Client: The target is a DUF5376 family protein from Pseudomonadota: MRIIFEYYFNEVKKEFIPTCDSEFKGDYTPLISYLNDDLGDKSEYKEFLKDILNILINNREEDISSNSWGVDVVGDDVYIFFLYDSDNKQYQIKLPKIEFIFIIRRWIDFLNKSIKDPNYQEVIDSEDAYKWQS

The starting minibinder is: MPEPRSREEILADLRRVALMQFEFSEKARSSPEQVSREERQAYRNAAEAYREELRELREELARA

Here is the predicted structure of the unmutated complex.
């Protein structure tokens, strides 16, 4: 999957706000909302993102749900679902855990950059998670 | 001291606000052909306001 990290300038806050979105509209919506809406630009969320990364890498069975999105790790797969309508398949996504870890690592790195340029972008290809394997 | 709301009342607001936050966030990710720059900023602001309300509701639920 391909995800775009960039900034927009919020006129009310007078700040450049980091955002992520899928390259194509409507793709991977639960994952995008999990990162962008729930685990975005607040310092407390950066520390939680690092804990999530550690939990995933070390195969710990701890709750990594956000305010709106539940996350289940089942084997090598991650399921993200809407906490308040968890049976609705429209609000669910499945992705490989290795790709989820890769995307989270890149999101943490991006949040630390704080670049003040609305034209700055990073395109994240989750297929790159597999480049160091065979 | 204000009367605390019931768990059911808080959960009903959580469902509504979480869905509103999600829907406005999706609208803000619409293509440039569907949504103007000004509309996109308005949708982002609305989503942000609902996100803050959602956080407050989750804190209220934890104390219920």
């Amino acid at each position: 999957m391909r995800i775009i990290f960039e900034y927009y300038f919020n006129e009310v806050k007078k700040e450049f706000i980091p955002t992520c979105d899928s390259e194509f509209k409507g793709d991977y919506t639960p994952l995008i909302s999990y990162l962008n809406d729930d685990l975005g630009d607040k310092s407390e969320y950066k520390e939680f993102l690092k804990d999530i990364l550690n939990i995933l890498i070390n195969n710990r069975e701890e709750d990594i749900s956000s305010n709106s999105w539940g996350v289940d790790v089942v084997g090598d797969d991650v399921y993200i679902f809407f906490l308040y309508d968890s049976d609705n398949k429209q609000y669910q996504i499945k992705l490989p855990k290795i790709e989820f870890i890769f995307i989270i690592r890149r999101w943490i790195d991006f949040l630390n950059k704080s670049i003040k340029d609305p034209n700055y972008q990073e395109v994240i290809d989750s297929e790159d998670a597999y480049k160091w394997q065979s | 001291m204000p009367e605390p709301r019931s768990r059911e009342e808080i959960l009903a607001d959580l469902r509504r606000v979480a869905l509103m936050q999600f829907e406005f966030s999706e609208k803000a990710r619409s293509s440039p052909e569907q949504v103007s720059r000004e509309e996109r900023q308005a949708y982002r602001n609305a989503a942000e306001a609902y996100r803050e309300e959602l956080r407050e509701l989750r804190e209220e639920l934890a104390r219920a």

How does it sit?

Consultant: Structures and binding effects here are model predictions, so experiments might show something different. On binder helix 1, L14, R15 and A18 gather around target Y84, while F22 meets target T29, S33, W69 and Y91. Binder Q21, S25 and R51 hydrogen-bond to target D37, and helix 2 stretches from target Y8 to N67.

Client: What do L19→A, E26→F, Q41→Y and R44→V do?

Consultant: They are predicted to be damaging, leaving no reliable pose. Removing the hydrogen bond from binder E26 to target T29 may contribute.

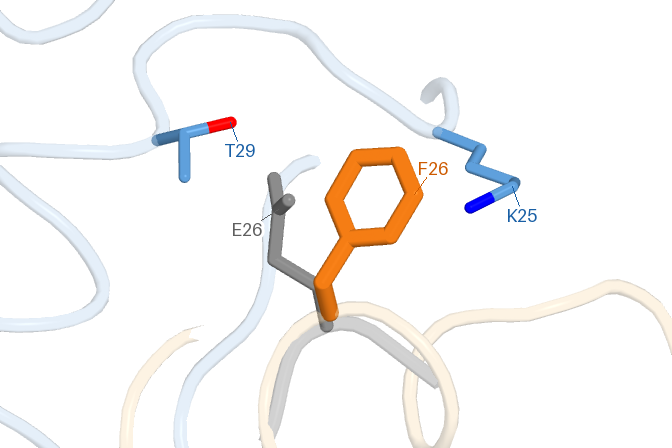
E26→F overlaid on the earlier pose near target K25 and T29, with the old side chain gray, the new orange and target residues blue. Each close-up shows one of several predicted models, with close polar atoms joined by dashes; a bond that most other predictions lack is treated as absent in the text.

Client: And Q21→Y with R29→Q?

Consultant: This candidate is predicted to be damaging and cannot be placed with confidence. Binder Q21 originally hydrogen-bonds to target D37, and R29 pairs with target D21. Tyrosine may be too bulky for its polar surroundings.

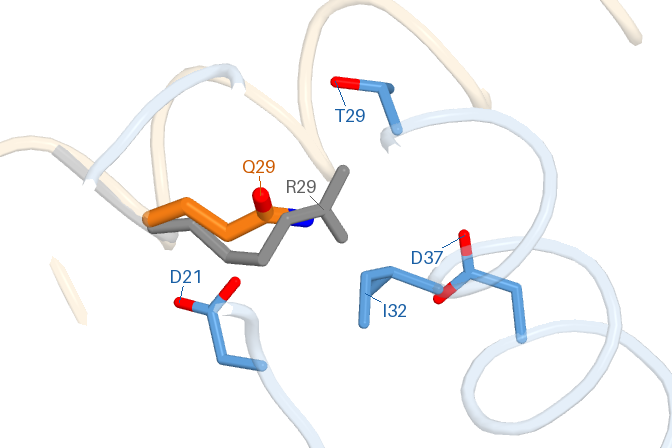
R29→Q overlaid on the earlier pose near target D21, T29, I32 and D37.

Client: What about L14→F and F22→S?

Consultant: The prediction is damaging, with no dependable pose. Serine probably forfeits packing against target W69 and Y91, though the larger residue beside target Y84 could also matter.

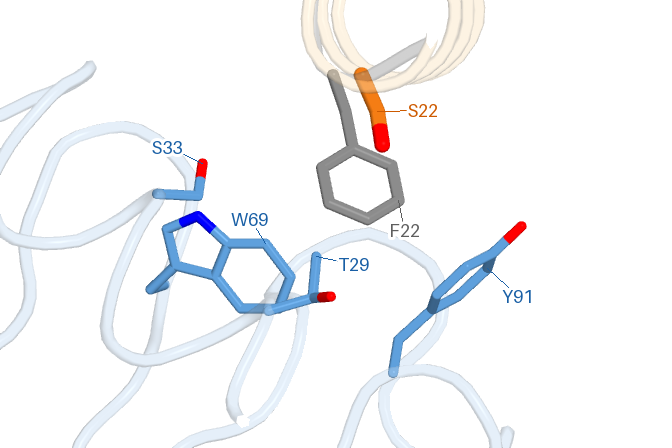
F22→S overlaid on the earlier pose near target W69 and Y91.

Client: How do F22→L and N45→Q fare?

Consultant: They are predicted to be advantageous, making this the running best. Binder L22 keeps target T29, W69 and Y91, while Q45 only grazes target V12. Binder R15 gains a salt bridge to target D85, and L19 settles against target F82. The smaller leucine may let helix 1 seat better.

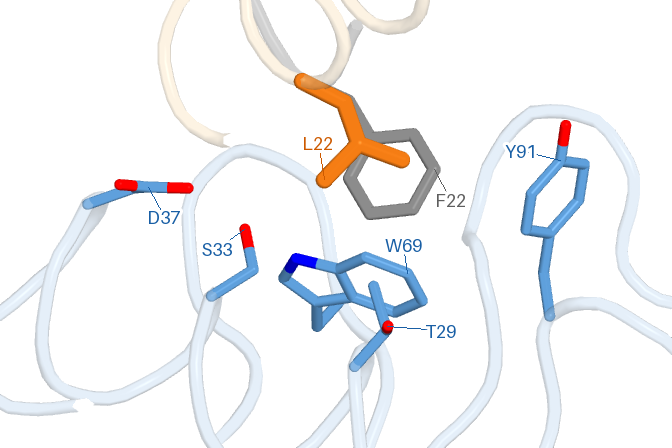
F22→L among target T29, S33, W69 and Y91.

Client: From there, R15→F?

Consultant: That mutation is predicted to be damaging. Phenylalanine adds contact with target F82 but loses the salt bridge to target D85, apparently a poor trade in this pose.

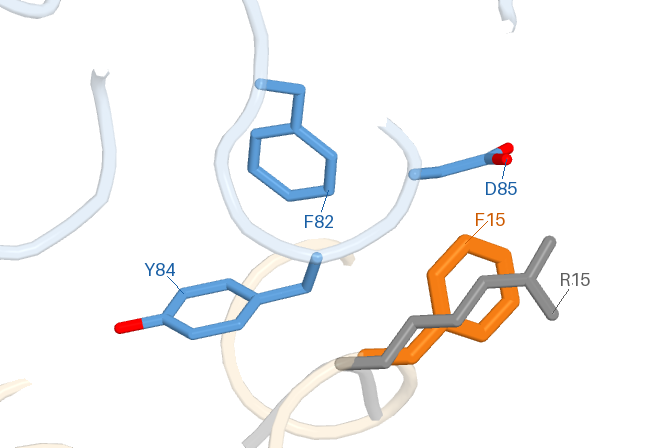
R15→F beside target F82, Y84 and D85.

Client: And L19→I with E48→S?

Consultant: Together they are predicted to be damaging. Binder I19 keeps target F82 but loses Y91, perhaps because it branches differently, and S48 gives up a faint contact with target K13.

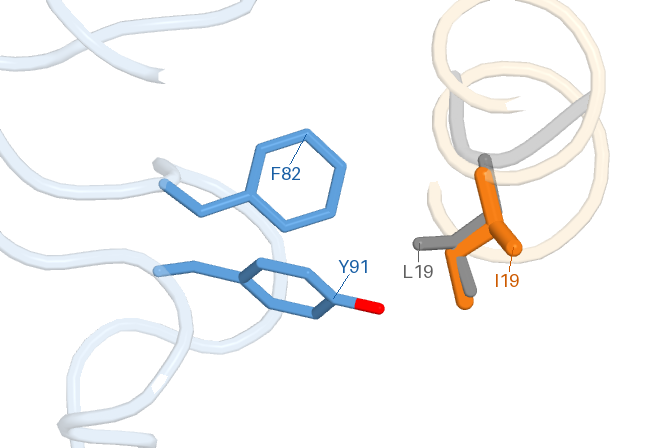
L19→I beside target F82 and Y91.

Client: What about L19→Y, R29→Q, E48→F and R51→A?

Consultant: This set is predicted to be advantageous and is carried forward. Binder Y19 keeps target F82 and adds a hydrogen bond to D85. Binder Q29 hydrogen-bonds to target D21 in place of arginine's salt bridges, and F48 and A51 rest against target D37. The pose shifts, with binder Q21 trading its hydrogen bond to target D37 for bonds to S33, D38 and S68. No single mutation can take the credit.

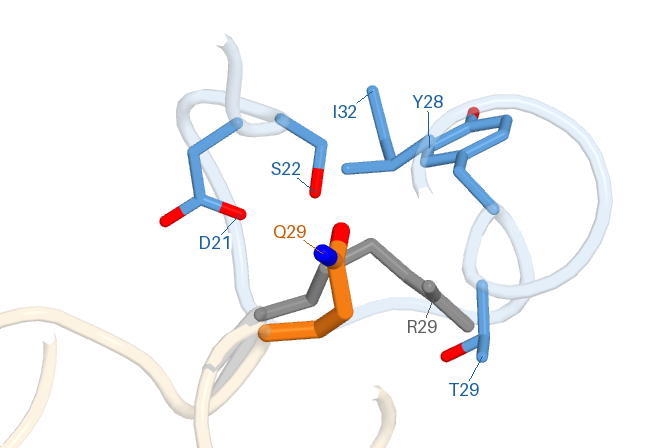
R29→Q near target D21, T29 and I32, with the old binder overlaid on the new pose.

Client: How about L22→I and R44→I?

Consultant: They are predicted to be severely damaging. Binder I22 touches the same aromatic residues as leucine, while I44 leaves target T19 and D21 for Y8. The lost salt bridge to target D21 or a poorer fit at binder position 22 could be responsible.

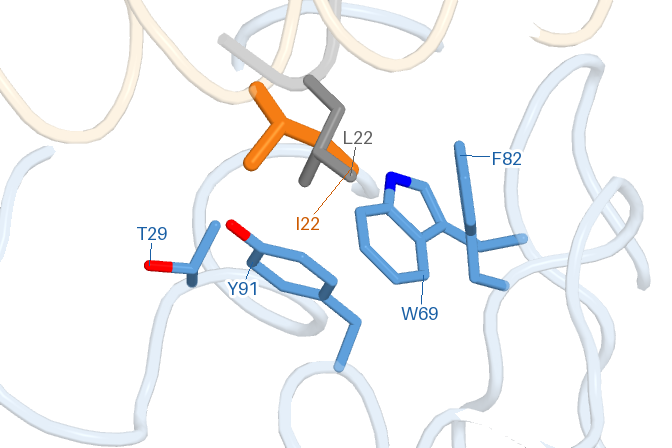
L22→I among target W69, F82 and Y91.

Client: And L22→Y with R55→E?

Consultant: The prediction is strongly damaging, even though binder E55 turns a like-charge encounter with target K42 into a salt bridge. Binder E52 loses its own bridge there, Y22 loses target F82, and Q21 loses target S68. Tyrosine may be too large for this pose.

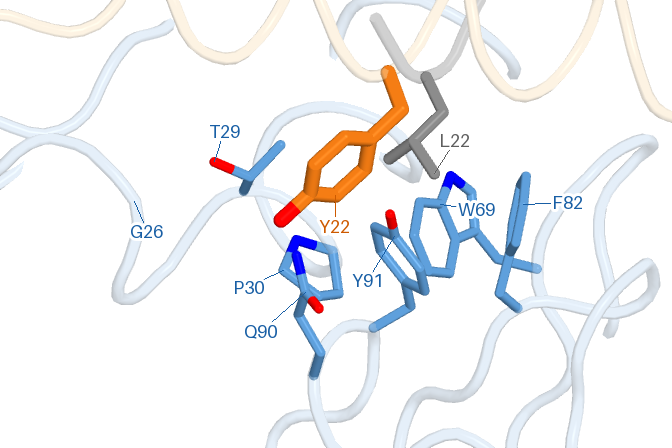
L22→Y among target T29, W69, F82 and Y91.

Client: What do Y19→H and Q41→E do?

Consultant: This pair is predicted to be damaging. Packing on target F82 and Y8 survives, but hydrogen bonds disappear between binder position 19 and target D85, and between binder R37 and the target Y7 backbone. Either loss may matter.

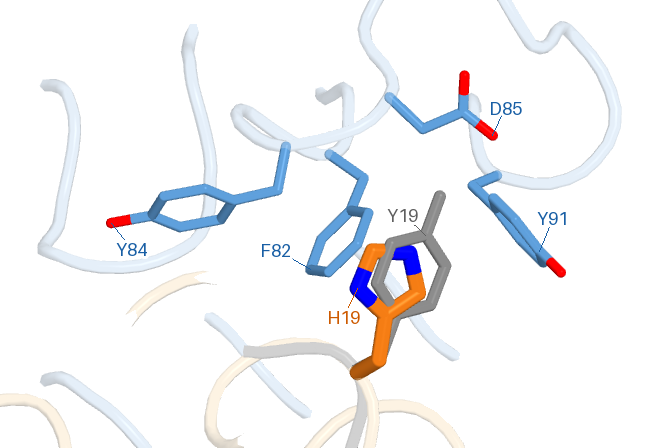
Y19→H near target F82 and D85.

Client: What of Y19→S, A28→V, R44→Y and A51→R?

Consultant: They are predicted to be heavily damaging. Binder S19 hardly reaches target F82, Y44 cannot form a salt bridge with target D21, and V28, like alanine, only brushes that aspartate. Binder R51 gains a bridge to target D41, but Q21 loses its bonds to target S33, D38 and S68, suggesting a disturbed fit.

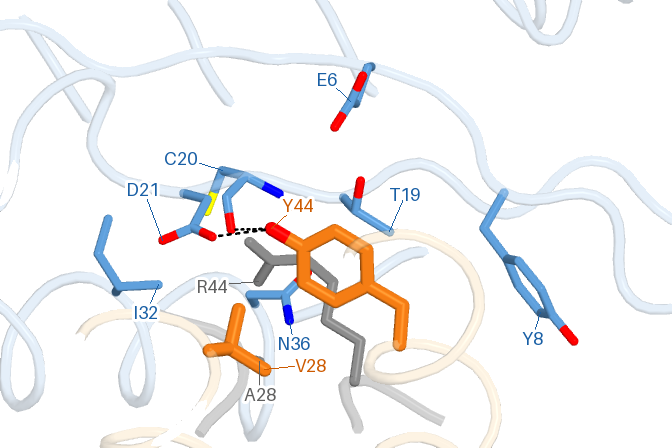
R44→Y and A28→V near target Y8, T19 and D21.

Client: And L14→I with R15→I?

Consultant: Predicted to be advantageous, this candidate becomes the running best. Binder I14 packs against target Y84, which leucine only skims, while I15 gives up a hydrogen bond to that residue's backbone. Binder R44 also gains a salt bridge to target D37. These gains plausibly outweigh the loss.

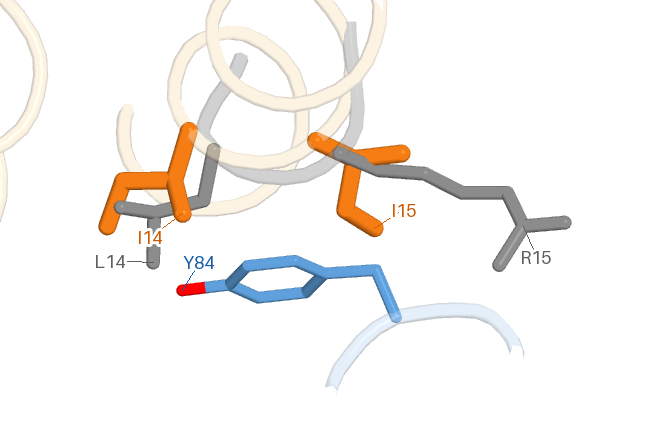
R15→I and L14→I beside target Y84.

Client: What does L54→V do?

Consultant: It is predicted to be advantageous and is kept. Valine holds target N67 and releases S68, while binder R55 gains packing on target N67 and R58 bonds to its backbone. A shorter side chain may let this end of helix 2 settle closer.

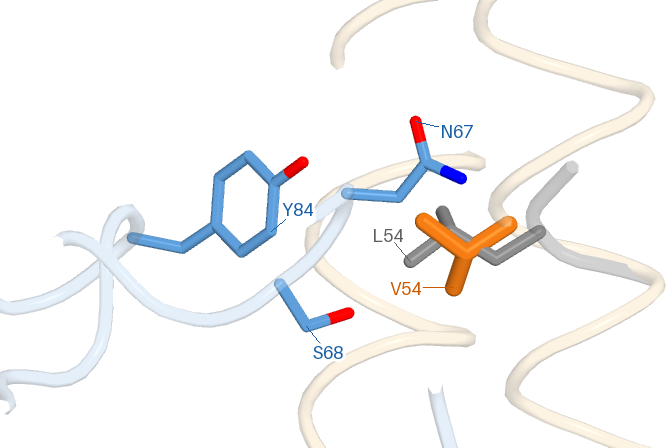
L54→V near target N67, S68 and Y84.

Client: How do Y19→K and E52→V fare?

Consultant: They are predicted to be tolerated, with essentially no change, so the running best stays. Binder K19 keeps target F82 without bonding to D85, and V52 loses target K42 and Y45. The contacts do not explain why this costs so little.

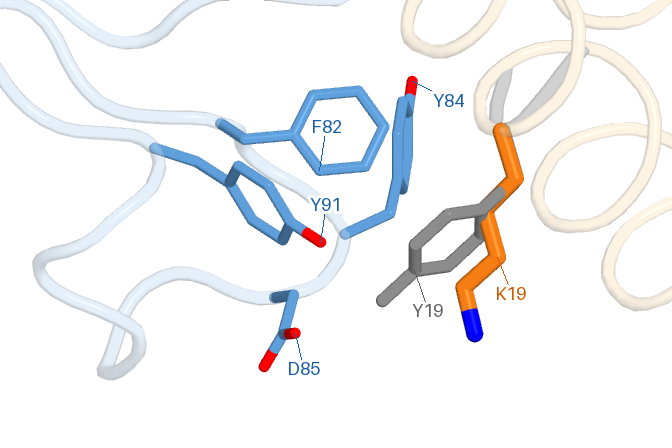
Y19→K near target F82 and D85.

Client: And Q41→Y with R44→S?

Consultant: The predicted effect is neutral, and neither is kept. Binder Y41 stays on target Y8 and hydrogen-bonds to E6 instead of Y7. Binder S44 bonds to target N36. These contacts may offset the lost salt bridges to target D21 and D37.

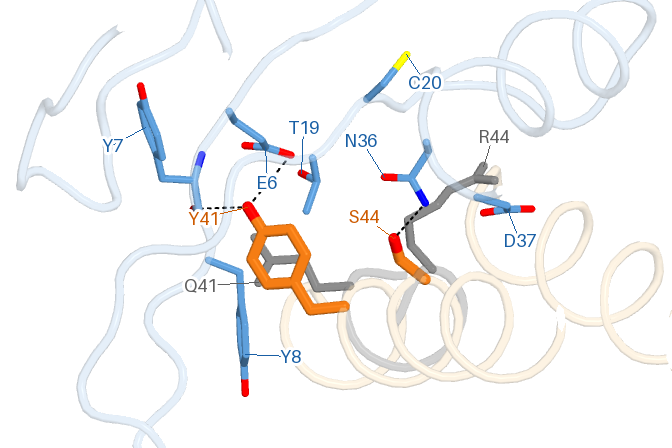
R44→S and Q41→Y near target E6, Y8, N36 and D37.

Client: What about Q21→T, Q29→A, R44→N and R58→W?

Consultant: This combination is predicted to be severely damaging, and no trustworthy pose emerges. It replaces the side chains bonding to target S33, D38, S68, D21 and N67, probably removing too much polar anchoring at once.

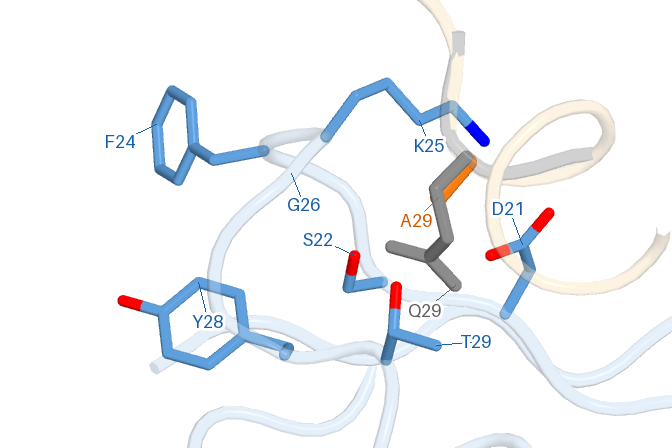
Q29→A overlaid on the earlier pose near target D21, S22 and T29.

Client: And L22→G, Q29→A, R44→D and R55→P?

Consultant: These are predicted to be highly damaging, with the placement left uncertain. Glycine has no side chain for the aromatic patch, and alanine cannot keep the bonds to target D21 and S22. Aspartate may repel target D21 and D37, and proline may distort helix 2.

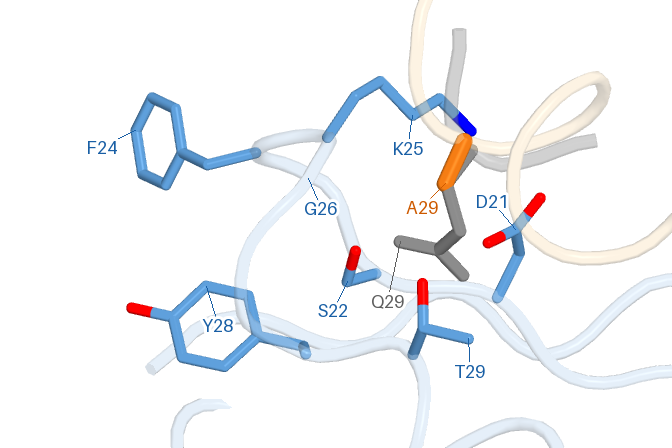
Q29→A superimposed on the earlier pose beside target D21, S22 and T29.

Client: Which design is best overall?

Consultant: The candidate that adds L54→V, predicted to be far better than the start: MPEPRSREEILADIIRVAYMQLEFSEKAQSSPEQVSREERQAYRQAAFAYAEEVRELREELARA

It also carries L14→I, R15→I, L19→Y, F22→L, R29→Q, N45→Q, E48→F and R51→A, and its modelled interface is confident.

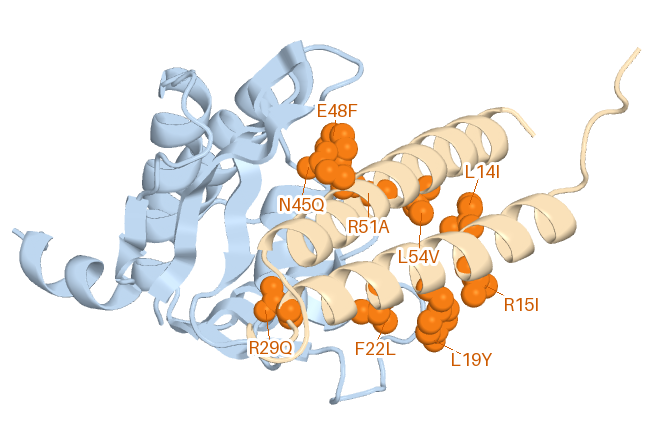
The final complex, with the target pale blue, the binder pale orange and side chains differing from the start as orange spheres.

Client: What does this target want from a binder?

Consultant: The predictions favor aliphatic side chains against its aromatic patch: binder I14, I15 and A18 at target Y84, and L22 at target W69, F82 and Y91. Binder position 19 suits a long side chain reaching target F82. Glutamines at binder 21 and 29 supply hydrogen bonds to the acidic, polar surface nearby. On helix 2, they favor F48 and A51 over target D37, and compact V54 with R58 at target N67. Binder R44 complements the target's aspartates, though serine is tolerated alongside Y41.

They disfavor phenylalanine at binder 15, replacing L22, and stripping several polar anchors together. Only R15→F and L54→V appear alone, so the other preferences are inferred from combined mutations and contacts.